Engineer: The target is an MmcQ/YjbR family DNA-binding protein from Pseudomonadota: MAATFDSWDDVVAFACALPDVEMLSFYGTPCPKLGGKTLASPGREPGSFAVMCKPDEKEILLETDPDTFWQTPHYEGWHALLVRFGSDDPDRVADVIRRAWWDRAKKGQRQAFGDRP

The starting binder is a nanobody of 125 residues: QLQLQESGPGLVKPSETLSLTCTVSGGSVSEFGYAWGWIRQPPGKGLEWIGHITDSGSTKYNPSLENRVTISVDTSKNQFSLKLSSVTAADTAVYYCARHETIGLDFERLEVDYRGQGTLVTVSS

In silico complex, binder last:
Amino acid sequence: MAATFDSWDDVVAFACALPDVEMLSFYGTPCPKLGGKTLASPGREPGSFAVMCKPDEKEILLETDPDTFWQTPHYEGWHALLVRFGSDDPDRVADVIRRAWWDRAKKGQRQAFGDRP
Amino acid sequence: QLQLQESGPGLVKPSETLSLTCTVSGGSVSEFGYAWGWIRQPPGKGLEWIGHITDSGSTKYNPSLENRVTISVDTSKNQFSLKLSSVTAADTAVYYCARHETIGLDFERLEVDYRGQGTLVTVSS
Repeated sequence: MAATFDSWDDVVAFACALPDVEMLSFYGTPCPKLGGKTLASPGREPGSFAVMCKPDEKEILLETDPDTFWQTPHYEGWHALLVRFGSDDPDRVADVIRRAWWDRAKKGQRQAFGDRP
Repeated sequence: QLQLQESGPGLVKPSETLSLTCTVSGGSVSEFGYAWGWIRQPPGKGLEWIGHITDSGSTKYNPSLENRVTISVDTSKNQFSLKLSSVTAADTAVYYCARHETIGLDFERLEVDYRGQGTLVTVSS
């Protein structure tokens, strides 16, 4: 099924289709969580959402698609990344969200899911 | 269940270094997506963010304290620590260690998901 990420609702729909994901409060804002751990947040930057992302992958995303992937100084040195809505490569955005899920999953959840995306 | 426990001397002499350790149990300081930090509350005042360190070793300190603060992690002991140099009576406070998710809002806004019980440190001759 082809996903698109034009709004926060699209992000929520995609994340909640992943195994064991629940919408839970993150400082007053409902966010998709795995085992109480936040995967993505609407953030503070209009037109974007925040997602958990490992540093080496983050640097590649920032370099190779800066129209989609970006950060403010707040996120420098952190394991999170901003993603602009409306990407023309939604499969890559979907993979970033799947990796956020996998990186916060327990061993049994990872084994049931398969290889890291 | 995650638990955070502060430890260290309760009395420090002026001009010396305040040194505290936070022992983490029920979780790992190396777990992806978290920052570990220190906040304090001087007597009769509000909470003040001191600084934090991520699981990757990246640090951020309150600008008012940054030239005196070092935060470090010891993964083998599952601990993180605070050193605050050149203390004065103004550094007397209850010190709390805390955890924050890196995707979220800042330690600067005191938005932490777990906080220790706190330990009083008095700076006095």

How does it sit on the target?

Analyst: All three CDR loops make contact. With each chain numbered sequentially, rather than by an antibody scheme, CDR1 places Phe32 against target Met52, Cys53, Lys54, His79, Asp103 and Arg104. CDR2 meets the target loop from Gly77 to His79. In CDR3, Glu101 pairs with target Arg104, and Ile103 lies among target Phe26, Thr38, Ala40, Ser41, Ala50, Val51, Met52 and Ala80. Every structure and effect described here comes from a computed prediction of the interface, not from measurement.

Engineer: With that as the baseline, what does E101W+I103Y do?

Analyst: It gives a large predicted loss. Binder Glu101 had a salt bridge to target Arg104 and hydrogen bonds to target Thr38, while Ile103 was closely surrounded. The new design cannot be placed reliably, so there are no contacts to compare. Two bulky aromatics may not fit, but their effects cannot be separated here.

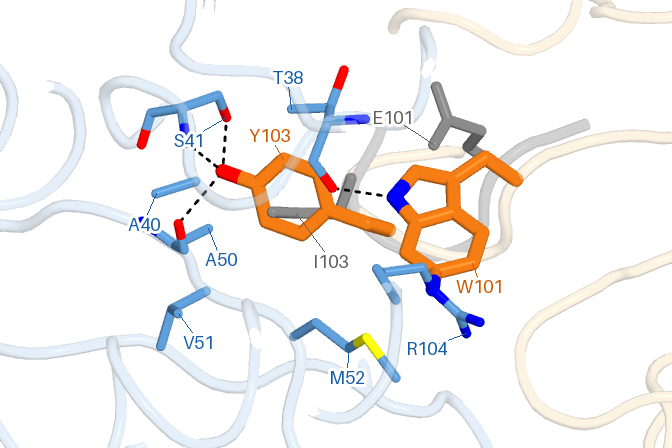
E101W+I103Y near target Thr38, Met52 and Arg104, with old side chains gray, new ones orange and target residues blue. In every panel, a dashed line is a polar contact in that particular model; a bond that most other predictions lack is treated as absent in the text.

Engineer: What about Y34E?

Analyst: The calculation disfavors it. Binder Tyr34 hydrogen-bonds to target Arg104, and glutamate makes a salt bridge instead. However, binder Phe32 loses its packing against that arginine, and Glu101 leaves target Phe26 while gaining target Lys37. The new charge pair may not repay the disturbed packing.

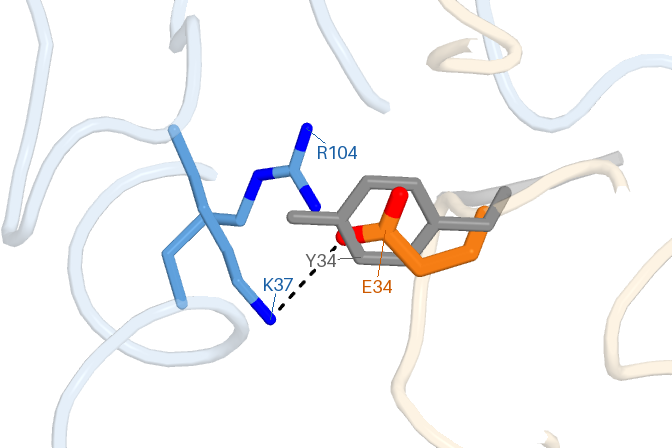
Y34E beside target Lys37 and Arg104.

Engineer: And H100Q?

Analyst: The prediction is essentially unchanged, so the baseline stays. Histidine and glutamine both rest against target Trp78, suggesting that this contact does not require a ring.

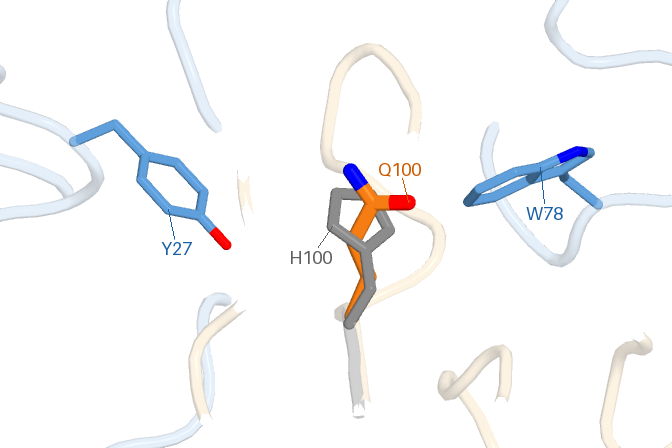
H100Q with target Tyr27 and Trp78.

Engineer: How does R109E+V112L fare?

Analyst: It comes out about level and is not kept. Binder Arg109 sits near the like charge of target Arg44. Glutamate removes that pairing but finds no stable partner. Leu112 makes a backbone hydrogen bond to target Tyr27, which valine only grazed. These contacts look helpful, yet bring no net predicted benefit.

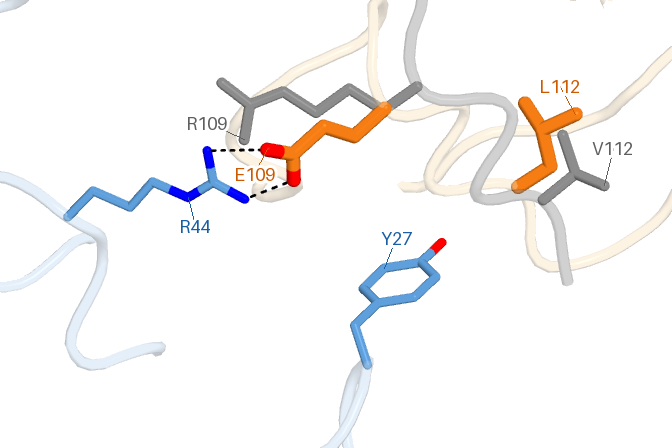
R109E+V112L with target Tyr27 and Arg44.

Engineer: What happens with I103S+G104Y?

Analyst: The pair is predicted to destabilize the complex greatly. Of the binder isoleucine's many partners, serine keeps only target Phe26. Tyr104 adds packing with target Phe26, Gly43 and Tyr75 and a backbone hydrogen bond to the last, while binder His100 leaves target Trp78. Lost nonpolar packing is a plausible cause, though replacing a flexible glycine could also matter.

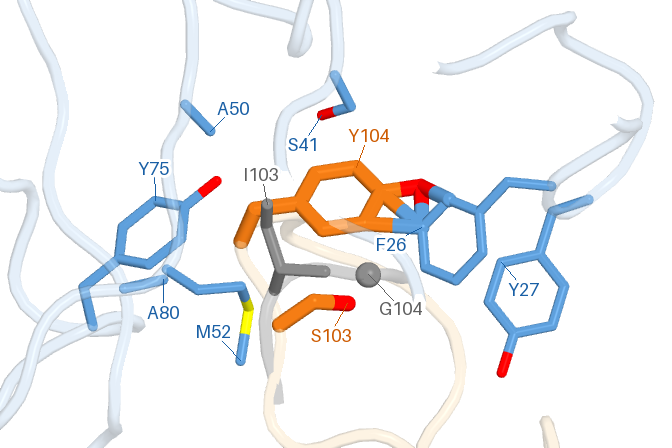
I103S+G104Y among target Phe26, Met52, Tyr75 and Ala80.

Engineer: Does L105F change anything?

Analyst: The calculation is indifferent to it, and leucine stays. Binder Leu105 lies against target Arg44, whereas phenylalanine meets target Trp78. This looks like an exchange of similarly useful contacts.

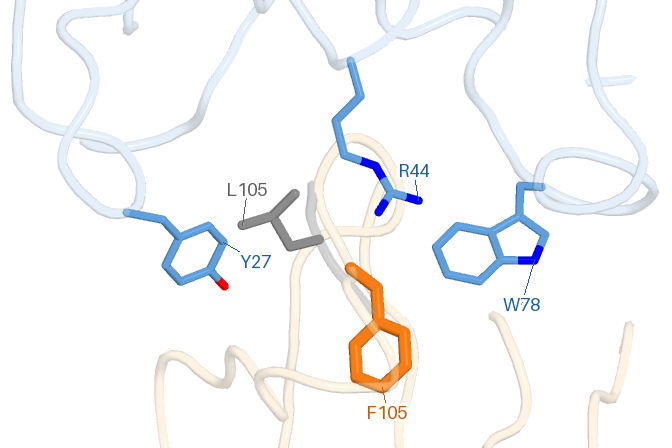
L105F with target Tyr27, Arg44 and Trp78.

Engineer: What about G33L in CDR1?

Analyst: That is strongly disfavored by the calculation. Leucine packs against target Met52 and Arg104, which glycine only brushed, but neighboring binder Phe32 loses both, along with target Cys53. Binder Tyr34 and Ala35 gain contacts that apparently do not compensate. The added side chain probably competes with the phenylalanine for space.

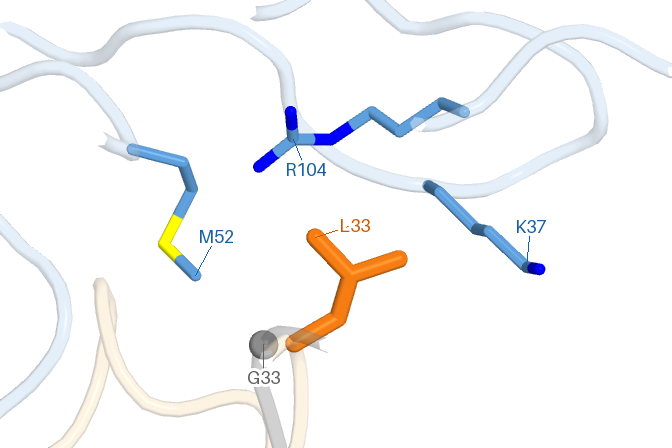
G33L near target Lys37, Met52 and Arg104.

Engineer: And F32L+H100F?

Analyst: A large predicted loss follows. In the baseline, binder Phe32 covers a broad patch and His100 touches target Trp78; this design has no dependable arrangement. Leucine may be a poor replacement for the flat ring, though the substitution at 100 could contribute.

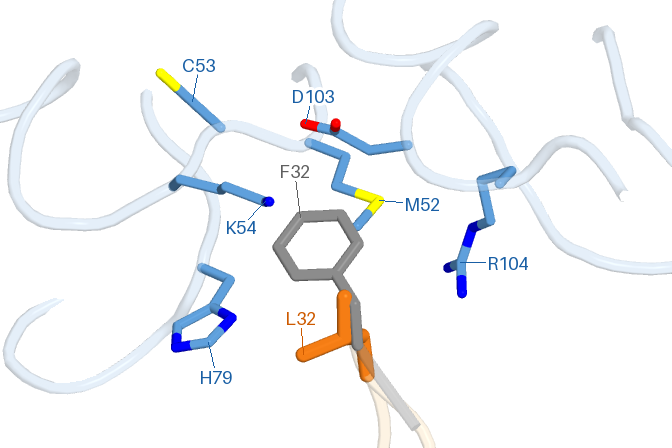
F32L with target Met52, Cys53, Lys54, His79 and Arg104.

Engineer: How does T102R+L105H compare?

Analyst: It is predicted to destabilize the complex severely. Binder Arg102 retains threonine's contact with target Trp78, but His105 loses leucine's contact with target Arg44 and finds no lasting replacement. Binder Phe32, Ser58 and Ile103 also lose target Arg104, Gly77 and Ala80, respectively, suggesting a disturbance across all three loops.

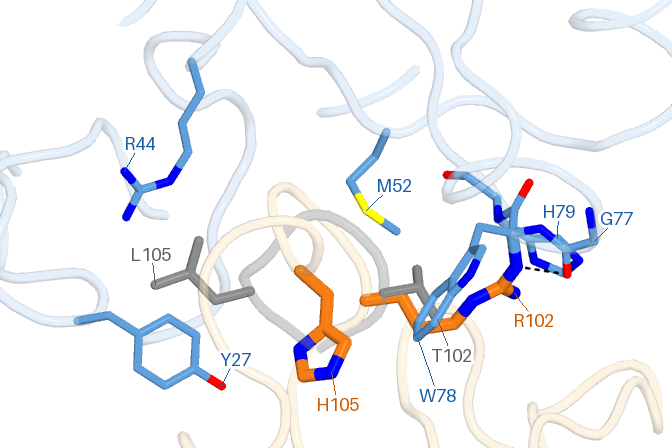
T102R+L105H near target Arg44, Gly77, Trp78 and His79.

Engineer: What does E31W+T102N give?

Analyst: The predicted loss is large. Binder Glu31 had a salt bridge to target Lys37, which tryptophan cannot form, and Thr102 lay against target Trp78. The new placement is too uncertain to show which substitution matters more.

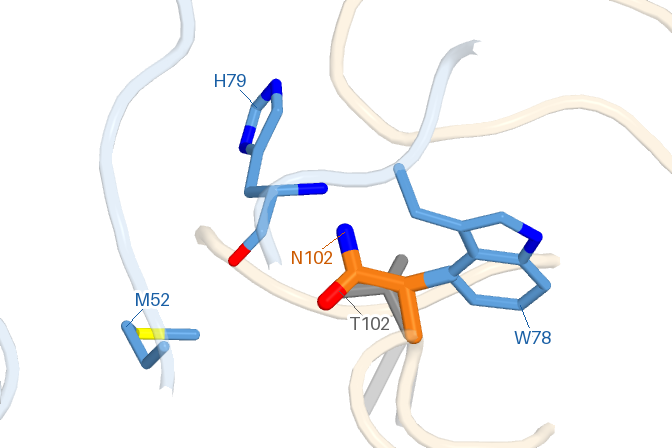
T102N with target Met52, Trp78 and His79.

Engineer: What about I103Y alone?

Analyst: The calculation strongly disfavors it even with binder Glu101 intact. Tyrosine keeps much of isoleucine's packing and hydrogen-bonds to the backbone of target Ala40, but loses target Thr38 and Val51. Binder Phe32 also loses packing with target Arg104, and His100 with target Trp78. The site seems to suit a compact, branched hydrophobe better than a long ring with a polar tip.

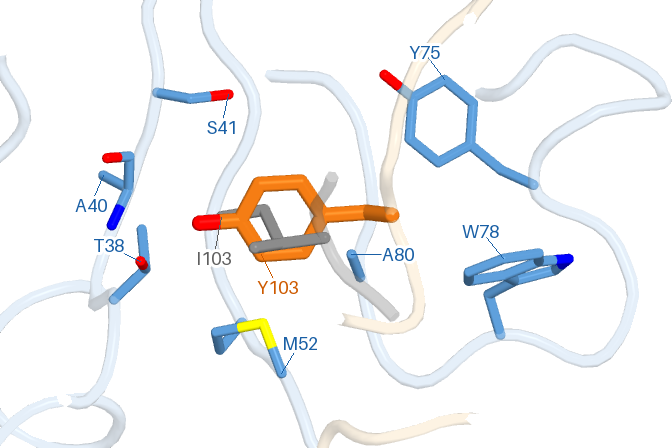
I103Y among target Thr38, Ala40, Met52 and Ala80.

Engineer: And L105P+D106S?

Analyst: This is a predicted gain and becomes the baseline. Binder position 105 moves from target Arg44 to Phe26 and Tyr27, aromatic surfaces that suit proline's ring. Position 106 trades its hydrogen bond and packing with target His74 for packing with target Trp78. Binder Ile103 gains a backbone hydrogen bond to target Tyr75 and Glu111 a salt bridge to target Arg44, while Glu101 leaves target Phe26. Proline may help set the loop's shape, but the credit belongs to the pair.

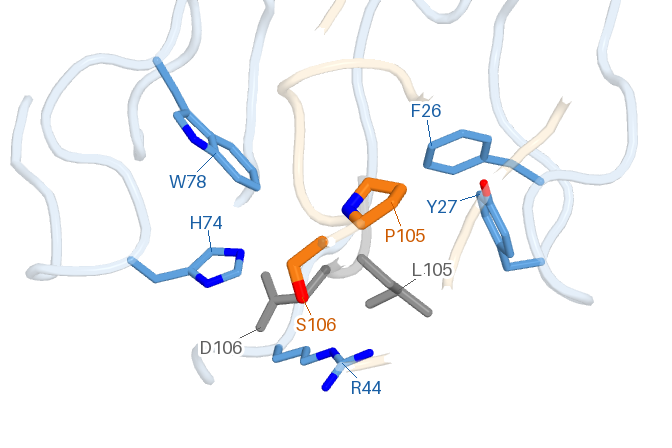
L105P+D106S with target Phe26, Tyr27, Arg44, His74 and Trp78.

Engineer: On that baseline, what does T102F+G104Q do?

Analyst: It brings a large predicted loss. Binder Phe102 still touches target Trp78 but lacks threonine's hydrogen bond to the backbone of target His79. Gln104 reaches target Ser41, Pro42 and Arg44, giving up glycine's backbone hydrogen bond to target His74. Binder Phe32 and Tyr34 both lose contacts with target Arg104. The larger side chains may shift the binder out of position.

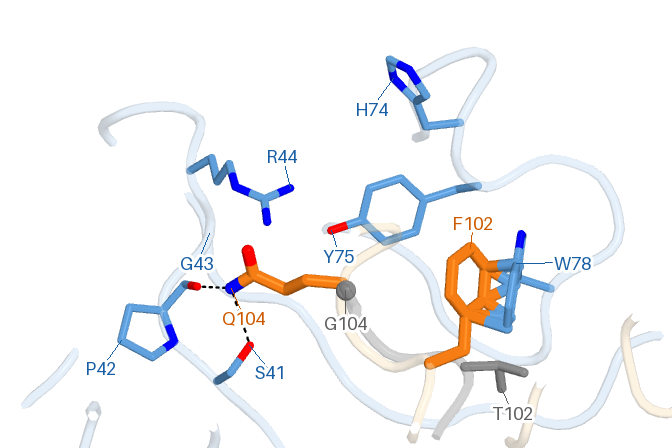
T102F+G104Q near target Ser41, Pro42, Arg44, His74 and Trp78.

Engineer: How does E101L fare?

Analyst: It is predicted to destabilize the complex greatly. Leucine can make neither glutamate's salt bridge to target Arg104 nor its hydrogen bonds to the side chain and backbone of target Thr38, and no reliable binding geometry emerges. As a single substitution, it suggests that this polar network anchors the binder.

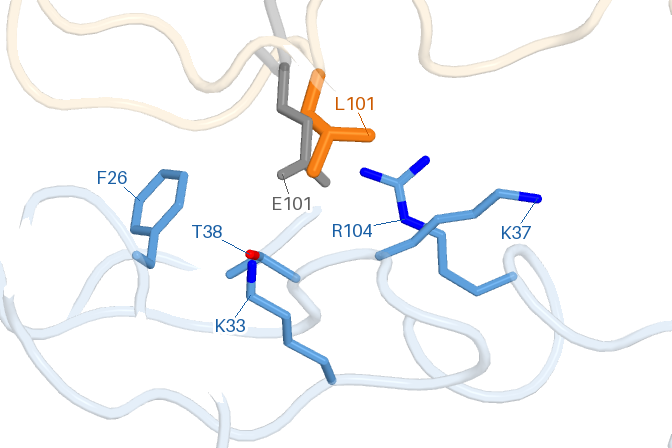
E101L with target Lys37, Thr38 and Arg104.

Engineer: What about F32H?

Analyst: The calculation heavily disfavors it. Histidine packs against and hydrogen-bonds to target His79 but loses the rest of phenylalanine's patch, including target Met52 and Arg104. Binder Tyr34 also loses its hydrogen bond to that arginine. A smaller, more polar ring apparently cannot cover this surface.

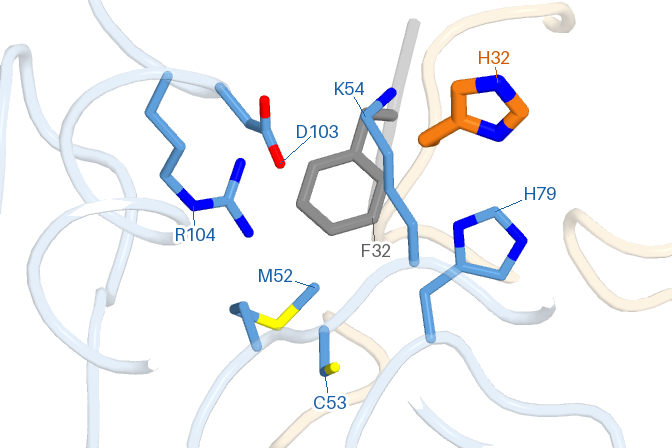
F32H with target Met52, Cys53, Lys54, His79 and Arg104.

Engineer: And E31D+S58H?

Analyst: That design shows a predicted loss. Binder Asp31 keeps the charge but loses the salt bridge to target Lys37, plausibly because it is shorter than glutamate. His58 touches target Gly77 as serine did. The bonds from binder Ile103 to target Tyr75 and from Glu111 to target Arg44 also disappear. Either substitution could be responsible.

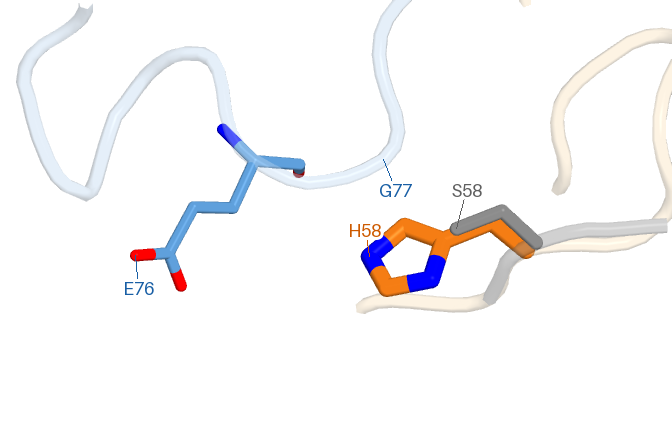
S58H beside target Glu76 and Gly77.

Engineer: What happens with S56D+S106G?

Analyst: It is predicted to stabilize the complex, and both substitutions carry forward. Binder Asp56 packs against target His79 where serine made a hydrogen bond, and Gly106 only skims target His74 and Trp78, giving up serine's packing on the latter. Binder His100 gains packing and a hydrogen bond with target Tyr27, and Thr102 gains packing with target His79. Glycine may let the loop settle differently, although its effect is not isolated. The bonds to target Tyr75 and Arg44 vanish here too, as does binder Pro105's contact with target Phe26, so none seems essential.

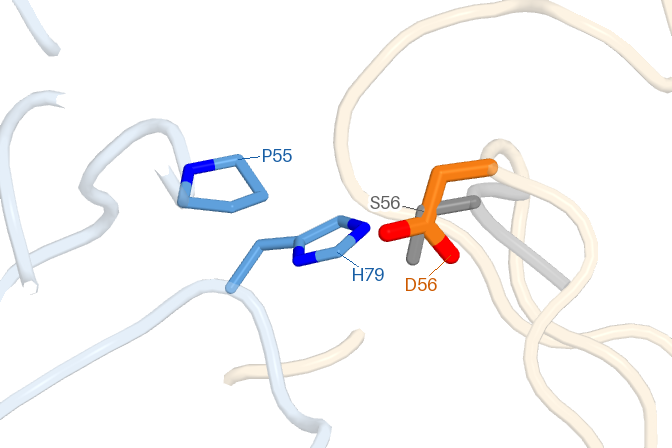
S56D near target Pro55 and His79.

Engineer: What does H100Q do on this baseline?

Analyst: Here it is favored by the calculation and kept. Glutamine gives up histidine's hydrogen bond to target Tyr27 and makes only glancing contact with that residue and target Trp78. Meanwhile, binder Asp56 gains a hydrogen bond to target His79. The local contacts do not explain the gain. Since the same substitution was neutral in the starting design, its value appears to depend on the surrounding sequence.

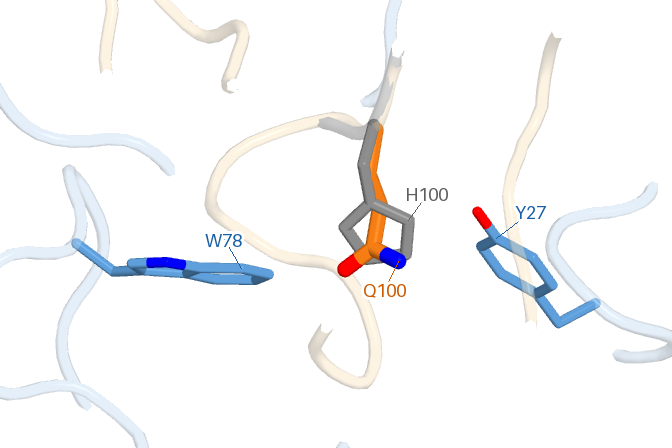
H100Q beside target Tyr27 and Trp78.

Engineer: Which design is best overall?

Analyst: The one carrying S56D+H100Q+L105P+D106G relative to the start, with a large predicted gain and a confidently modelled interface: QLQLQESGPGLVKPSETLSLTCTVSGGSVSEFGYAWGWIRQPPGKGLEWIGHITDDGSTKYNPSLENRVTISVDTSKNQFSLKLSSVTAADTAVYYCARQETIGPGFERLEVDYRGQGTLVTVSS

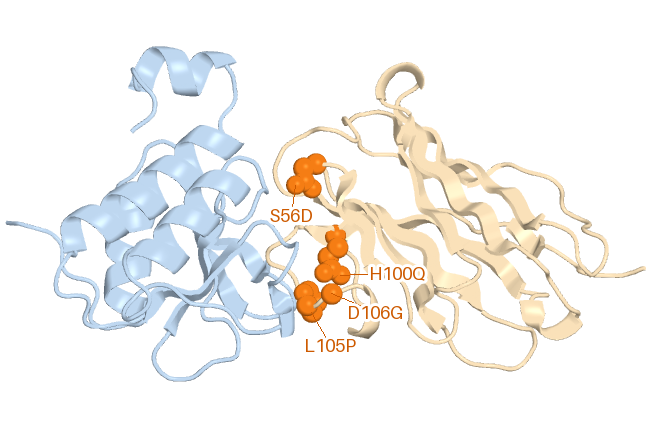
The whole final complex, with the target pale blue, the binder pale orange and side chains that differ from the start as orange spheres.

Engineer: What does this target want from a binder?

Analyst: The predictions favor three anchors. Binder position 32 suits a nonpolar aromatic ring spanning the patch around target Met52, His79 and Arg104. Position 101 suits glutamate, linking target Thr38 and Arg104. Position 103 suits a compact hydrophobe such as isoleucine, among target Phe26, Ala40, Ala50, Val51, Met52 and Ala80.

Around those anchors, the calculation favors keeping binder Gly33 and Tyr34. Glu31, Thr102 and Gly104 also look worth preserving, though that evidence comes only from paired substitutions. The predicted gains come from nearby binder positions: proline at 105 against target Tyr27, a small residue at 106, aspartate at 56 beside target His79 and, with those present, glutamine at 100.

The predictions argue against adding bulk at binder position 33 or from 102 to 104, shrinking the nonpolar anchors, or removing the carboxylate at 101. They also caution against accepting a new hydrogen bond or salt bridge at the expense of an anchor's broad packing.